Student: The target is a 4'-phosphopantetheinyl transferase from Streptomyces: MRPPRPGPPGPLPDPAAPGPTGTPAWPPGITGSITHCDGYRAAAVAHTADLPHLGIDAEPHAPLPPAVRDGITTPAERSHLQDLAATHPDVPWDRLLFSAKESVYKTCAPLAPRPLQFEDAEITFSPTARTFTAHLLLPWPAGVPAPVALGRWHTSHGILLTAAALPRPA

The starting nanobody, numbered sequentially, is: QVQLVESGGGLVQAGGSLRLSCAASGSTSSINYRGWYRQAPGKERELVAAIRTDDVIAYYADSVKGRFTISRDNAKNTVYLQMNSLKPEDTAVYYCAAGRYGFDFDYWGQGTQVTVSS

Here is the predicted structure of the unmutated complex.
Amino acid sequence: MRPPRPGPPGPLPDPAAPGPTGTPAWPPGITGSITHCDGYRAAAVAHTADLPHLGIDAEPHAPLPPAVRDGITTPAERSHLQDLAATHPDVPWDRLLFSAKESVYKTCAPLAPRPLQFEDAEITFSPTARTFTAHLLLPWPAGVPAPVALGRWHTSHGILLTAAALPRPA
Amino acid sequence: QVQLVESGGGLVQAGGSLRLSCAASGSTSSINYRGWYRQAPGKERELVAAIRTDDVIAYYADSVKGRFTISRDNAKNTVYLQMNSLKPEDTAVYYCAAGRYGFDFDYWGQGTQVTVSS
């Protein structure tokens, strides 16, 4: 699957009203996600036939409190973040990981068999390609391969932005 | 300014339940995260649970997973902490918190005492 794309060029449609669960109500055949952070707002949309599951998240360009970092990371992720911080110290990798998990969980929540926890995904970043992968550690229904969510990340103007999608099954 | 008022603390036997409430008032339109901290005597303050107001996932400390549930009522600007299967080690002053950014809380309540007897 190709990496997630930004929404179409030009102004994005706003939902007219929240849906029954408080989420945006998108037009039929449209999949979308919204986020906001510190005066920044973003939306992503796609045709549901092309990309049925997507999520985005915006966060401030600042590190997480250390106790929170430990509570949302796996041991492999902690080792990975240490390596990234050594080679790319300008990125608050712990906050970016939090944002990536928010994006992945927005993508996966409709499919999840139970309320999601931060340890239900394991993120691996590529600092040069500005991408990430997320291995979902949830028990999936019998006969369904364990999915890997694909994502992209970006930093600009004091904001971190992540986007994630699940590829359609083959 | 944002004011936070906790309620629902008290004395309960081990294995029992309590529900804490935290009502928010004032300029709450920029508040995106709500959470609960606790502090036992002689211990550092510990983040117990937190949720973003528009999110589907909540953070829980390992010591409370499966026993505590954070929830919200946006119409009342109120968050709750349902505490089940309470243990003596849950004894602490519980503080609610609110902020603009994940886990960087700007506003704090005065705290409510929870005491779990063995």
């Amino acid at each position: 699957m190709r990496p997630p794309r930004p929404g179409p060029p030009g102004p994005l449609p706003d939902p007219a009203a929240p849906g029954p669960t408080g989420t945006p109500a998108w037009p039929p055949g449209i999949t979308g996600s919204i986020t906001h952070c510190d005066g920044y707002r973003a939306a992503a949309v796609a045709h549901t036939a092309d990309l049925p599951h997507l999520g985005i998240d915006a966060e401030p360009h600042a590190p997480l409190p250390p106790a929170v970092r430990d509570g949302i990371t796996t041991p492999a992720e902690r080792s990975h973040l240490q390596d990234l911080a050594a080679t790319h110290p300008d990125v608050p990798w712990d906050r970016l990981l939090f944002s990536a998990k928010e994006s992945v969980y927005k993508t996966c929540a409709p499919l999840a068999p139970r309320p999601l926890q931060f340890e239900d995904a394991e993120i691996t970043f590529s600092p040069t390609a500005r991408t990430f992968t997320a291995h979902l550690l949830l028990p999936w229904p019998a006969g369904v391969p364990a999915p890997v969510a694909l994502g992209r990340w970006h930093t600009s103007h004091g904001i971190l932005l992540t986007a994630a999608a699940l590829p359609r099954p083959a | 300014q944002v004011q936070l008022v906790e309620s629902g603390g008290g004395l309960v036997q081990a294995g029992g339940s309590l529900r804490l409430s935290c009502a928010a008032s004032g300029s709450t339109s920029s508040i995106n995260y709500r959470g609960w901290y606790r502090q036992a005597p002689g211990k550092e303050r510990e983040l117990v649970a937190a949720i973003r107001t528009d999110d589907v996932i909540a953070y829980y400390a390992d010591s409370v997973k499966g026993r505590f549930t954070i929830s919200r009522d946006n119409a009342k600007n109120t968050v709750y902490l349902q505490m089940n299967s309470l243990k003596p080690e849950d004894t602490a002053v519980y503080y609610c918190a609110a902020g603009r950014y994940g886990f960087d809380f700007d506003y704090w309540g005065q705290g409510t005492q929870v005491t779990v007897s063995s």

Tutor: All structures and binding effects here are computed rather than measured, and may be mistaken.

Student: Is the variant with binder edits Asn32Phe, Arg100His and Phe103Ile predicted to bind more strongly?

Tutor: No, it appears to bind more weakly, and its pose is uncertain. In the starting binder, Asn32 hydrogen-bonds to target His36, Arg100 forms a salt bridge with target Asp38, and Phe103 rests against target Pro65, Val68 and Phe98. Any of these could be the costly change.

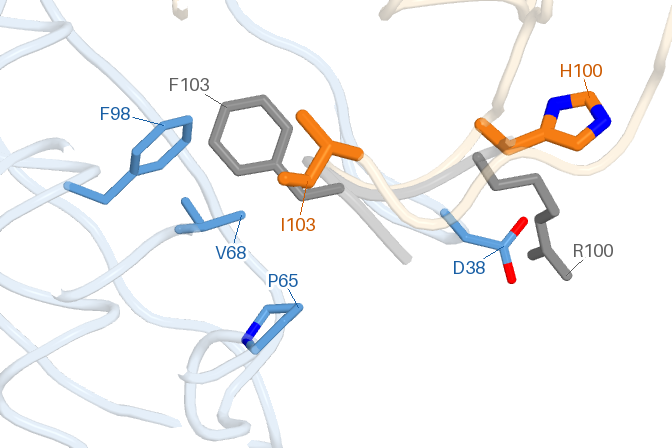
Binder edits Phe103Ile and Arg100His by target Asp38, Val68 and Phe98, with old side chains gray, new ones orange and target residues blue. Each close-up shows one of several predicted models, with close polar atoms joined by dashes; the description keeps to bonds found in a majority of the models.

Student: Is predicted binding impaired by Asn32Leu and Ile57Gln?

Tutor: Yes, impaired, again without a reliable pose. Binder Ile57 lies against target Tyr105, Leu116, Gln117 and Phe118. Polar glutamine probably suits that largely hydrophobic patch poorly, though leucine at 32 also gives up a hydrogen-bonding side chain.

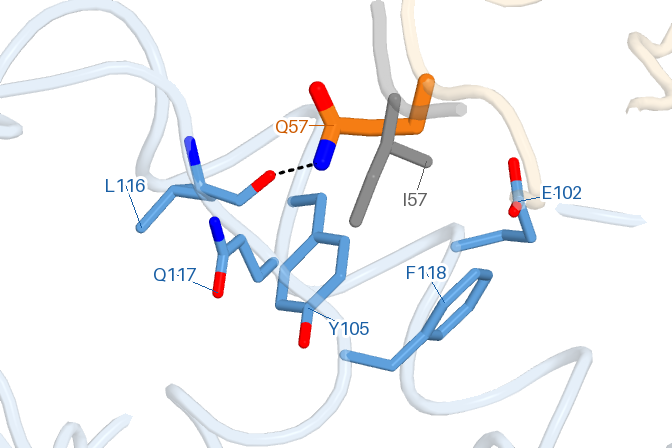
Binder edit Ile57Gln by target Tyr105, Leu116 and Phe118.

Student: Any predicted binding benefit from Ala58Arg and Asp104Arg?

Tutor: No benefit, no harm, so the baseline stays. Binder Arg58 contacts target Pro115 and makes a backbone hydrogen bond with target Leu116. Position 104 trades a salt bridge to target Arg95 for two nearby positive charges. Gain and loss may cancel.

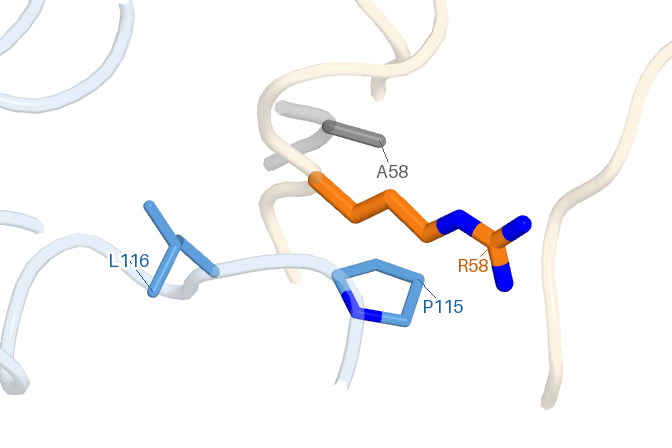
Binder edit Ala58Arg by target Pro115 and Leu116.

Student: Do Asp55Ile and Ile57Leu make the modelled association less stable?

Tutor: No, it becomes more stable, and this is the new baseline. Binder Asp55 sits near the like charge of target Glu102; isoleucine removes that charge and leans on target Tyr105, a plausible source of the gain. Leu57 keeps its predecessor's partners, while binder Ala58 gains a backbone hydrogen bond with target Leu116.

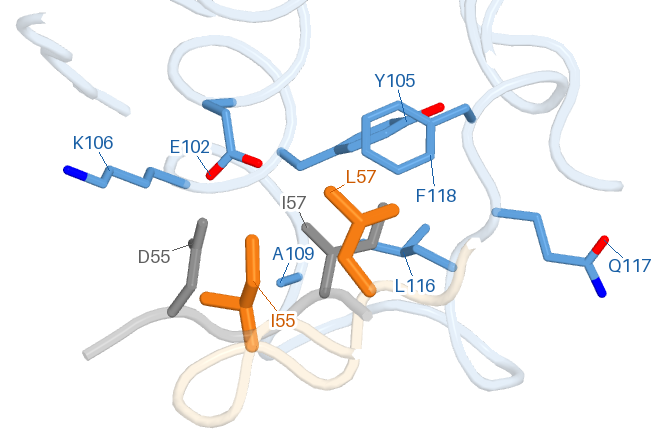
Binder edits Ile57Leu and Asp55Ile by target Glu102, Tyr105 and Leu116.

Student: Is the Tyr33Ile, Val56Gly, Tyr101Trp variant predicted to bind more strongly?

Tutor: No, it appears to bind more weakly. Binder position 33 loses target Phe98 and Glu102, and position 56 loses target Pro115 and its backbone bond to Leu116. Trp101 adds contact with target Pro60 but lacks tyrosine's hydrogen bonds to target Asp38. The losses can't be weighed separately here.

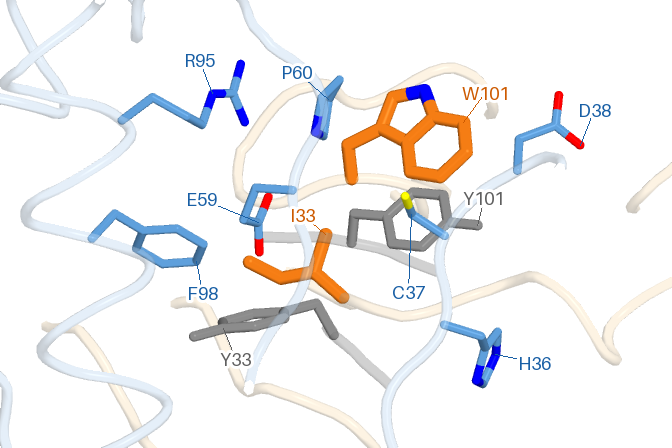
Binder edits Tyr101Trp and Tyr33Ile by target Asp38, Pro60 and Phe98.

Student: Is predicted binding impaired by Tyr33Ser, Arg52Tyr and Arg100Gly?

Tutor: Yes, severely, and no trustworthy pose emerges. In the baseline, binder Tyr33 hydrogen-bonds to target Glu102 and Arg52 forms a salt bridge with it, while Arg100 only grazes target Asp38. Removing both bonds to Glu102 may matter, as may the extra backbone flexibility of glycine.

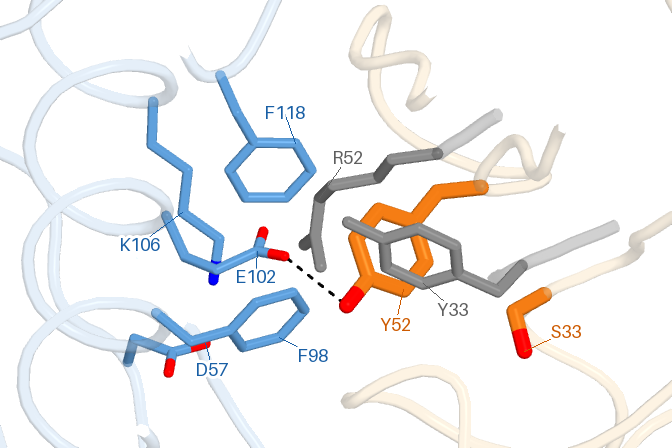
Binder edits Arg52Tyr and Tyr33Ser by target Phe98, Glu102 and Lys106.

Student: Any predicted benefit from Arg52Thr, Asp54Glu, Tyr101Trp and Asp104Glu?

Tutor: Yes, a predicted benefit, and all are carried forward. Thr52 gives up the bridge to target Glu102 but removes a positive charge near target Lys106. Glu54, longer than aspartate, now forms a salt bridge with that lysine. Trp101 spreads over target Cys37, Asp38, Glu59 and Pro60, and Glu104 keeps the bridge to target Arg95. Better charge matching around Lys106 is a plausible contributor.

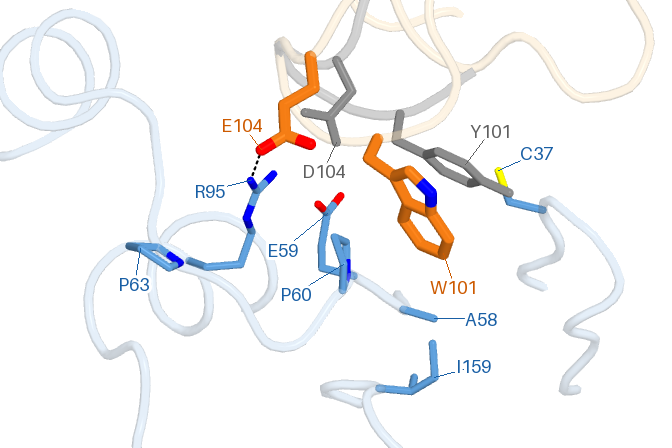
Binder edits Tyr101Trp and Asp104Glu by target Cys37, Pro60 and Arg95.

Student: Do Tyr33Val and Trp101Tyr make the modelled association less stable?

Tutor: No, stability is about the same, and the baseline stands. Binder Val33 loses tyrosine's contacts with target Glu59, Phe98 and Glu102, though binder Thr52 now meets Phe98. Tyr101 trades contact with target Glu59 for hydrogen bonds to target Asp38. Tyr33 seems dispensable here, and either ring seems workable at 101.

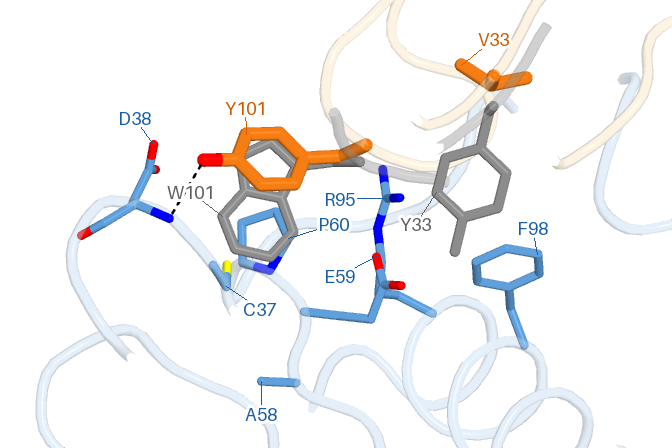
Binder edits Trp101Tyr and Tyr33Val by target Asp38, Glu59 and Phe98.

Student: Is the Ile31Val, Thr53Leu, Ala58Lys variant predicted to bind more strongly?

Tutor: Yes, it appears to, and it becomes the baseline. The contacts don't explain why. Binder positions 31 and 53 have no lasting target contact before or after, Lys58 only brushes target Phe118, and the backbone bond to target Leu116 disappears, as does binder Lys65's salt bridge with target Glu119.

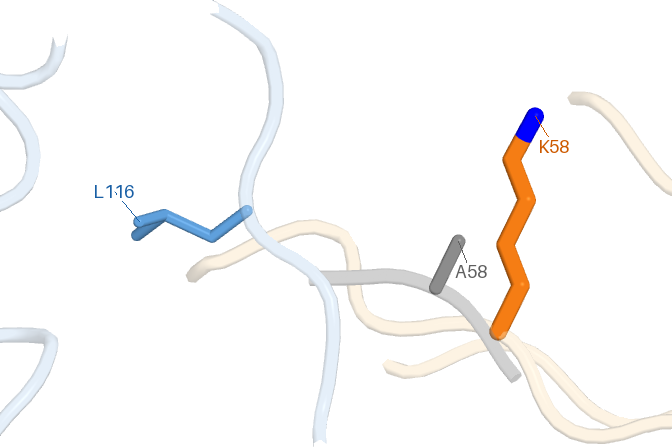
Binder edit Ala58Lys by target Leu116.

Student: Is predicted binding impaired by Tyr33Ile, Ile55Leu and Arg100Tyr?

Tutor: Not at all; it's enhanced, so these edits join the baseline. Binder Leu55 keeps target Tyr105 and Lys106 and adds Glu102. Neither Ile33 nor Tyr100 holds a steady contact, so the hydrogen bond to target Glu59 and the salt bridge to target Asp38 go. Meanwhile binder Tyr59 reaches target Ala67, and binder Phe103 exchanges target Pro65 for Phe118. Improved packing may outweigh the lost polar bonds.

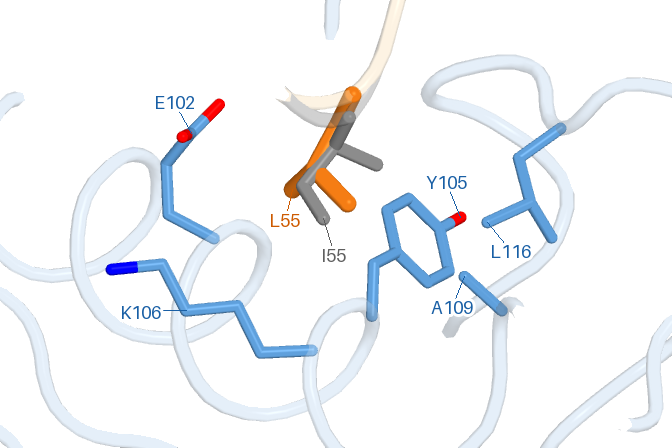
Binder edit Ile55Leu by target Glu102, Tyr105 and Lys106.

Student: Any predicted benefit from Leu55His, Tyr59Met and Phe103Val?

Tutor: None. They're a large liability, and the pose is unresolved. In the baseline, binder Tyr59 covers target Ala67, Val68 and Gly71, while Phe103 nestles among target Leu64, Val68, Phe98 and Phe118. Valine is probably too small for that hydrophobic site, but the loss of the ring at 59 and a more polar residue at 55 may contribute.

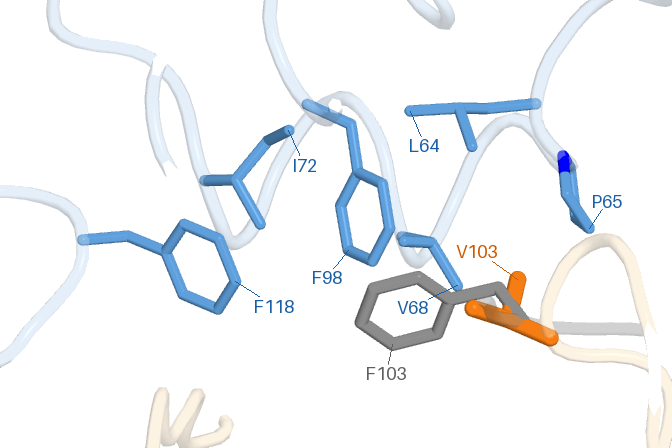
Binder edit Phe103Val by target Leu64, Val68, Phe98 and Phe118.

Student: Do Glu54Gly, Leu55Tyr and Trp101Tyr make the modelled association less stable?

Tutor: Yes, much less stable. Binder Gly54 loses the salt bridge to target Lys106, Tyr55 exchanges target Glu102 for Ala109, and Tyr101 no longer reaches target Ala58, Glu59 or Ile159. The pose shifts. Since tyrosine at 101 appears tolerated in an earlier variant, I suspect the lost bridge or the bulk at 55.

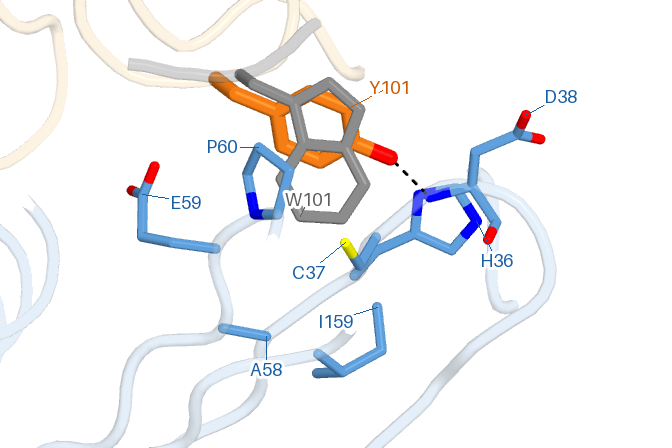
Binder edit Trp101Tyr by target Cys37, Pro60 and Ile159.

Student: Is the Glu54Arg, Leu55Phe, Leu57Arg variant predicted to bind more strongly?

Tutor: No, it appears to bind far more weakly, with no dependable pose. Given the baseline geometry, binder Arg54 would face the like charge of target Lys106, Phe55 might crowd its site, and Arg57 would bring charge to the patch around target Leu116 and Phe118.

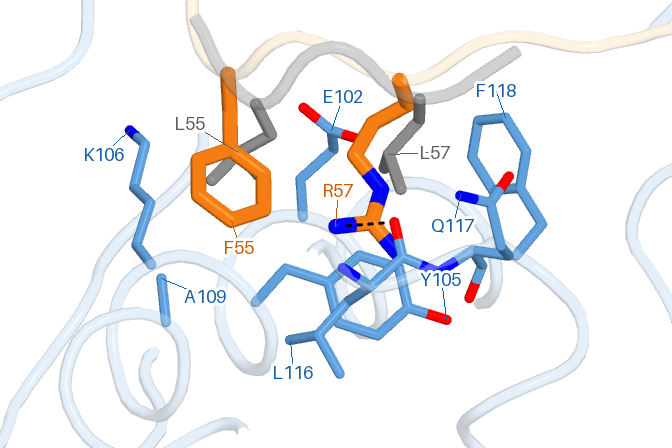
Binder edits Leu57Arg and Leu55Phe by target Tyr105, Lys106 and Phe118.

Student: Is predicted binding impaired by Leu55Tyr, Trp101Tyr and Gly102Ala?

Tutor: Yes, greatly. Binder Tyr55 hydrogen-bonds to target Asp57 and Lys106 but leaves Tyr105, and Tyr101 again loses target Ile159. Binder Ala102 touches target Phe98 and keeps glycine's backbone bond to target Arg95, but not the one to Glu59. The pose shifts here too, although position 54 is unedited, which adds suspicion to the shared pair of tyrosines.

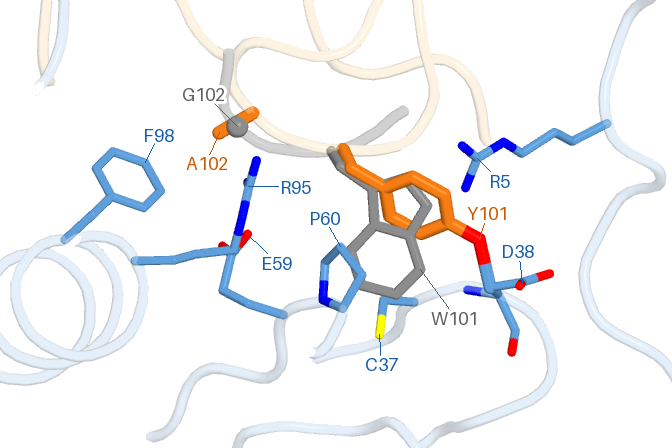
Binder edits Trp101Tyr and Gly102Ala by target Asp38, Glu59, Arg95 and Phe98.

Student: Any predicted benefit from Leu55Glu, Tyr59Trp and Phe103Met?

Tutor: None. They're a major liability, and the binder's placement is doubtful. Glu55 would restore a negative charge near target Glu102. Trp59 may be too large for tyrosine's place by target Val68 and Gly71, and flexible Met103 may fill the site by target Phe98 less well than a rigid ring.

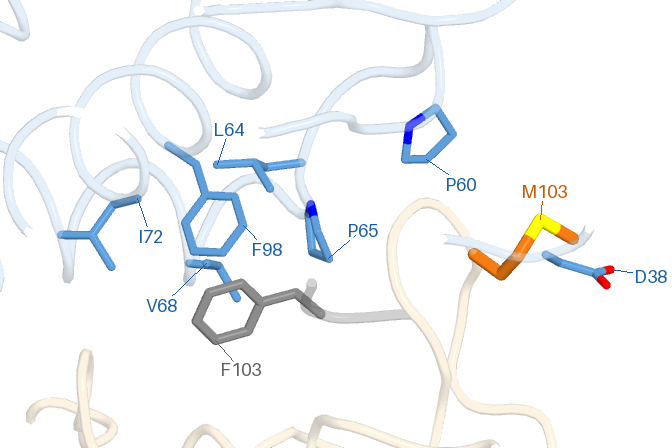
Binder edit Phe103Met by target Leu64, Val68 and Phe98, with the variant laid onto the baseline's pose.

Student: Do Ser30Asn, Leu57Ile and Glu104Asp make the modelled association less stable?

Tutor: Yes, far less stable, conservative as they look. Binder Asn30 makes only glancing contacts, and Ile57 keeps leucine's partners. The shorter Asp104 loses the salt bridge to target Arg95, and binder Gly102 loses its bond to target Glu59. Aspartate does form that bridge in earlier designs, so the extra length may matter only in this setting.

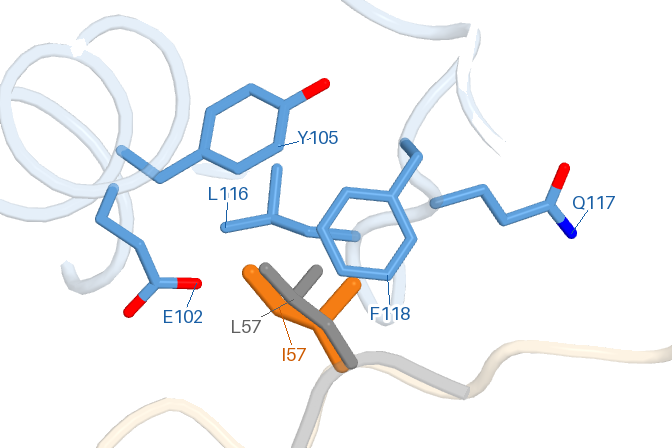
Binder edit Leu57Ile by target Tyr105, Leu116 and Phe118.

Student: Is the Asn32Tyr, Glu104Trp variant predicted to bind more strongly?

Tutor: No, it appears to bind more weakly. Binder Tyr32 gains contact with target Phe98 and a hydrogen bond to target Glu102, but binder Thr52 loses Phe98. Trp104 lies against target Pro60 and Ala62 instead of pairing with Arg95. The new contacts apparently don't repay the losses.

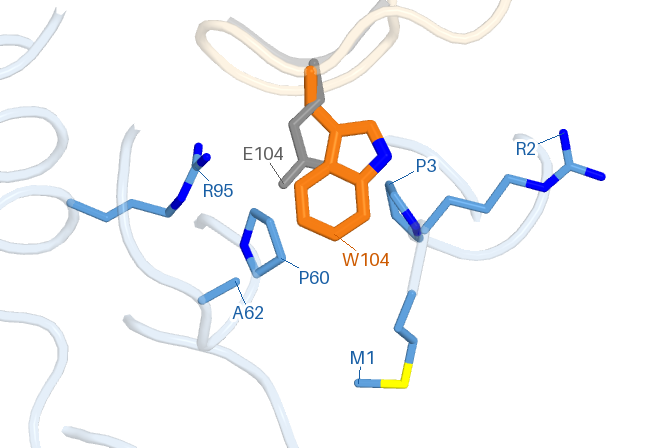
Binder edit Glu104Trp by target Pro60, Ala62 and Arg95.

Student: Which design comes out best, and what does this target want?

Tutor: The baseline reached with Tyr33Ile, Ile55Leu and Arg100Tyr has a confidently modelled interface and is predicted to bind far better than the start: QVQLVESGGGLVQAGGSLRLSCAASGSTSSVNIRGWYRQAPGKERELVAAITLELVLKYYADSVKGRFTISRDNAKNTVYLQMNSLKPEDTAVYYCAAGYWGFEFDYWGQGTQVTVSS

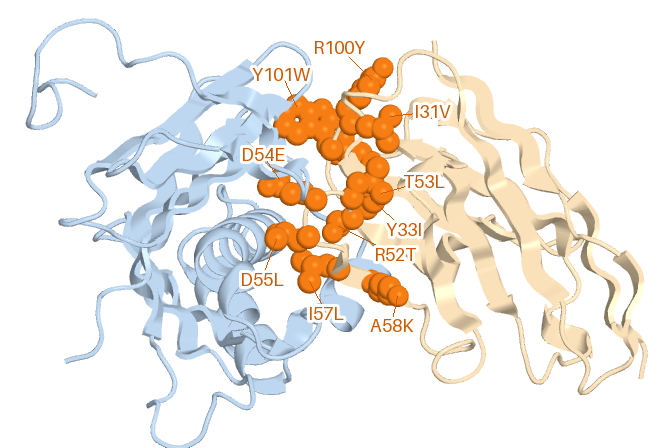
The final complex, with the target pale blue, the binder pale orange and side chains that differ from the start as orange spheres.

Tutor: The predictions favor an interface carried by CDR2 and CDR3, though edits come in groups, so individual roles are inferred. In CDR2, they favor leucines at binder 55 and 57 around target Tyr105, Tyr59 over target Val68 and Gly71, and Glu54 paired with target Lys106, with a small threonine at 52.

In CDR3, they favor an aromatic at binder 101, probably tryptophan, over target Cys37 and Pro60. Glycine at 102 bonds through its backbone to target Glu59 and Arg95, Phe103 fills the hydrophobic site by target Val68 and Phe98, and Glu104 pairs with Arg95. The starting contacts of binder 33 and 100 appear expendable.

They argue against positive charge at binder 54, acids or rings at 55, polar or charged side chains at 57, replacing Phe103 and, in the final design, giving up the salt bridge to target Arg95.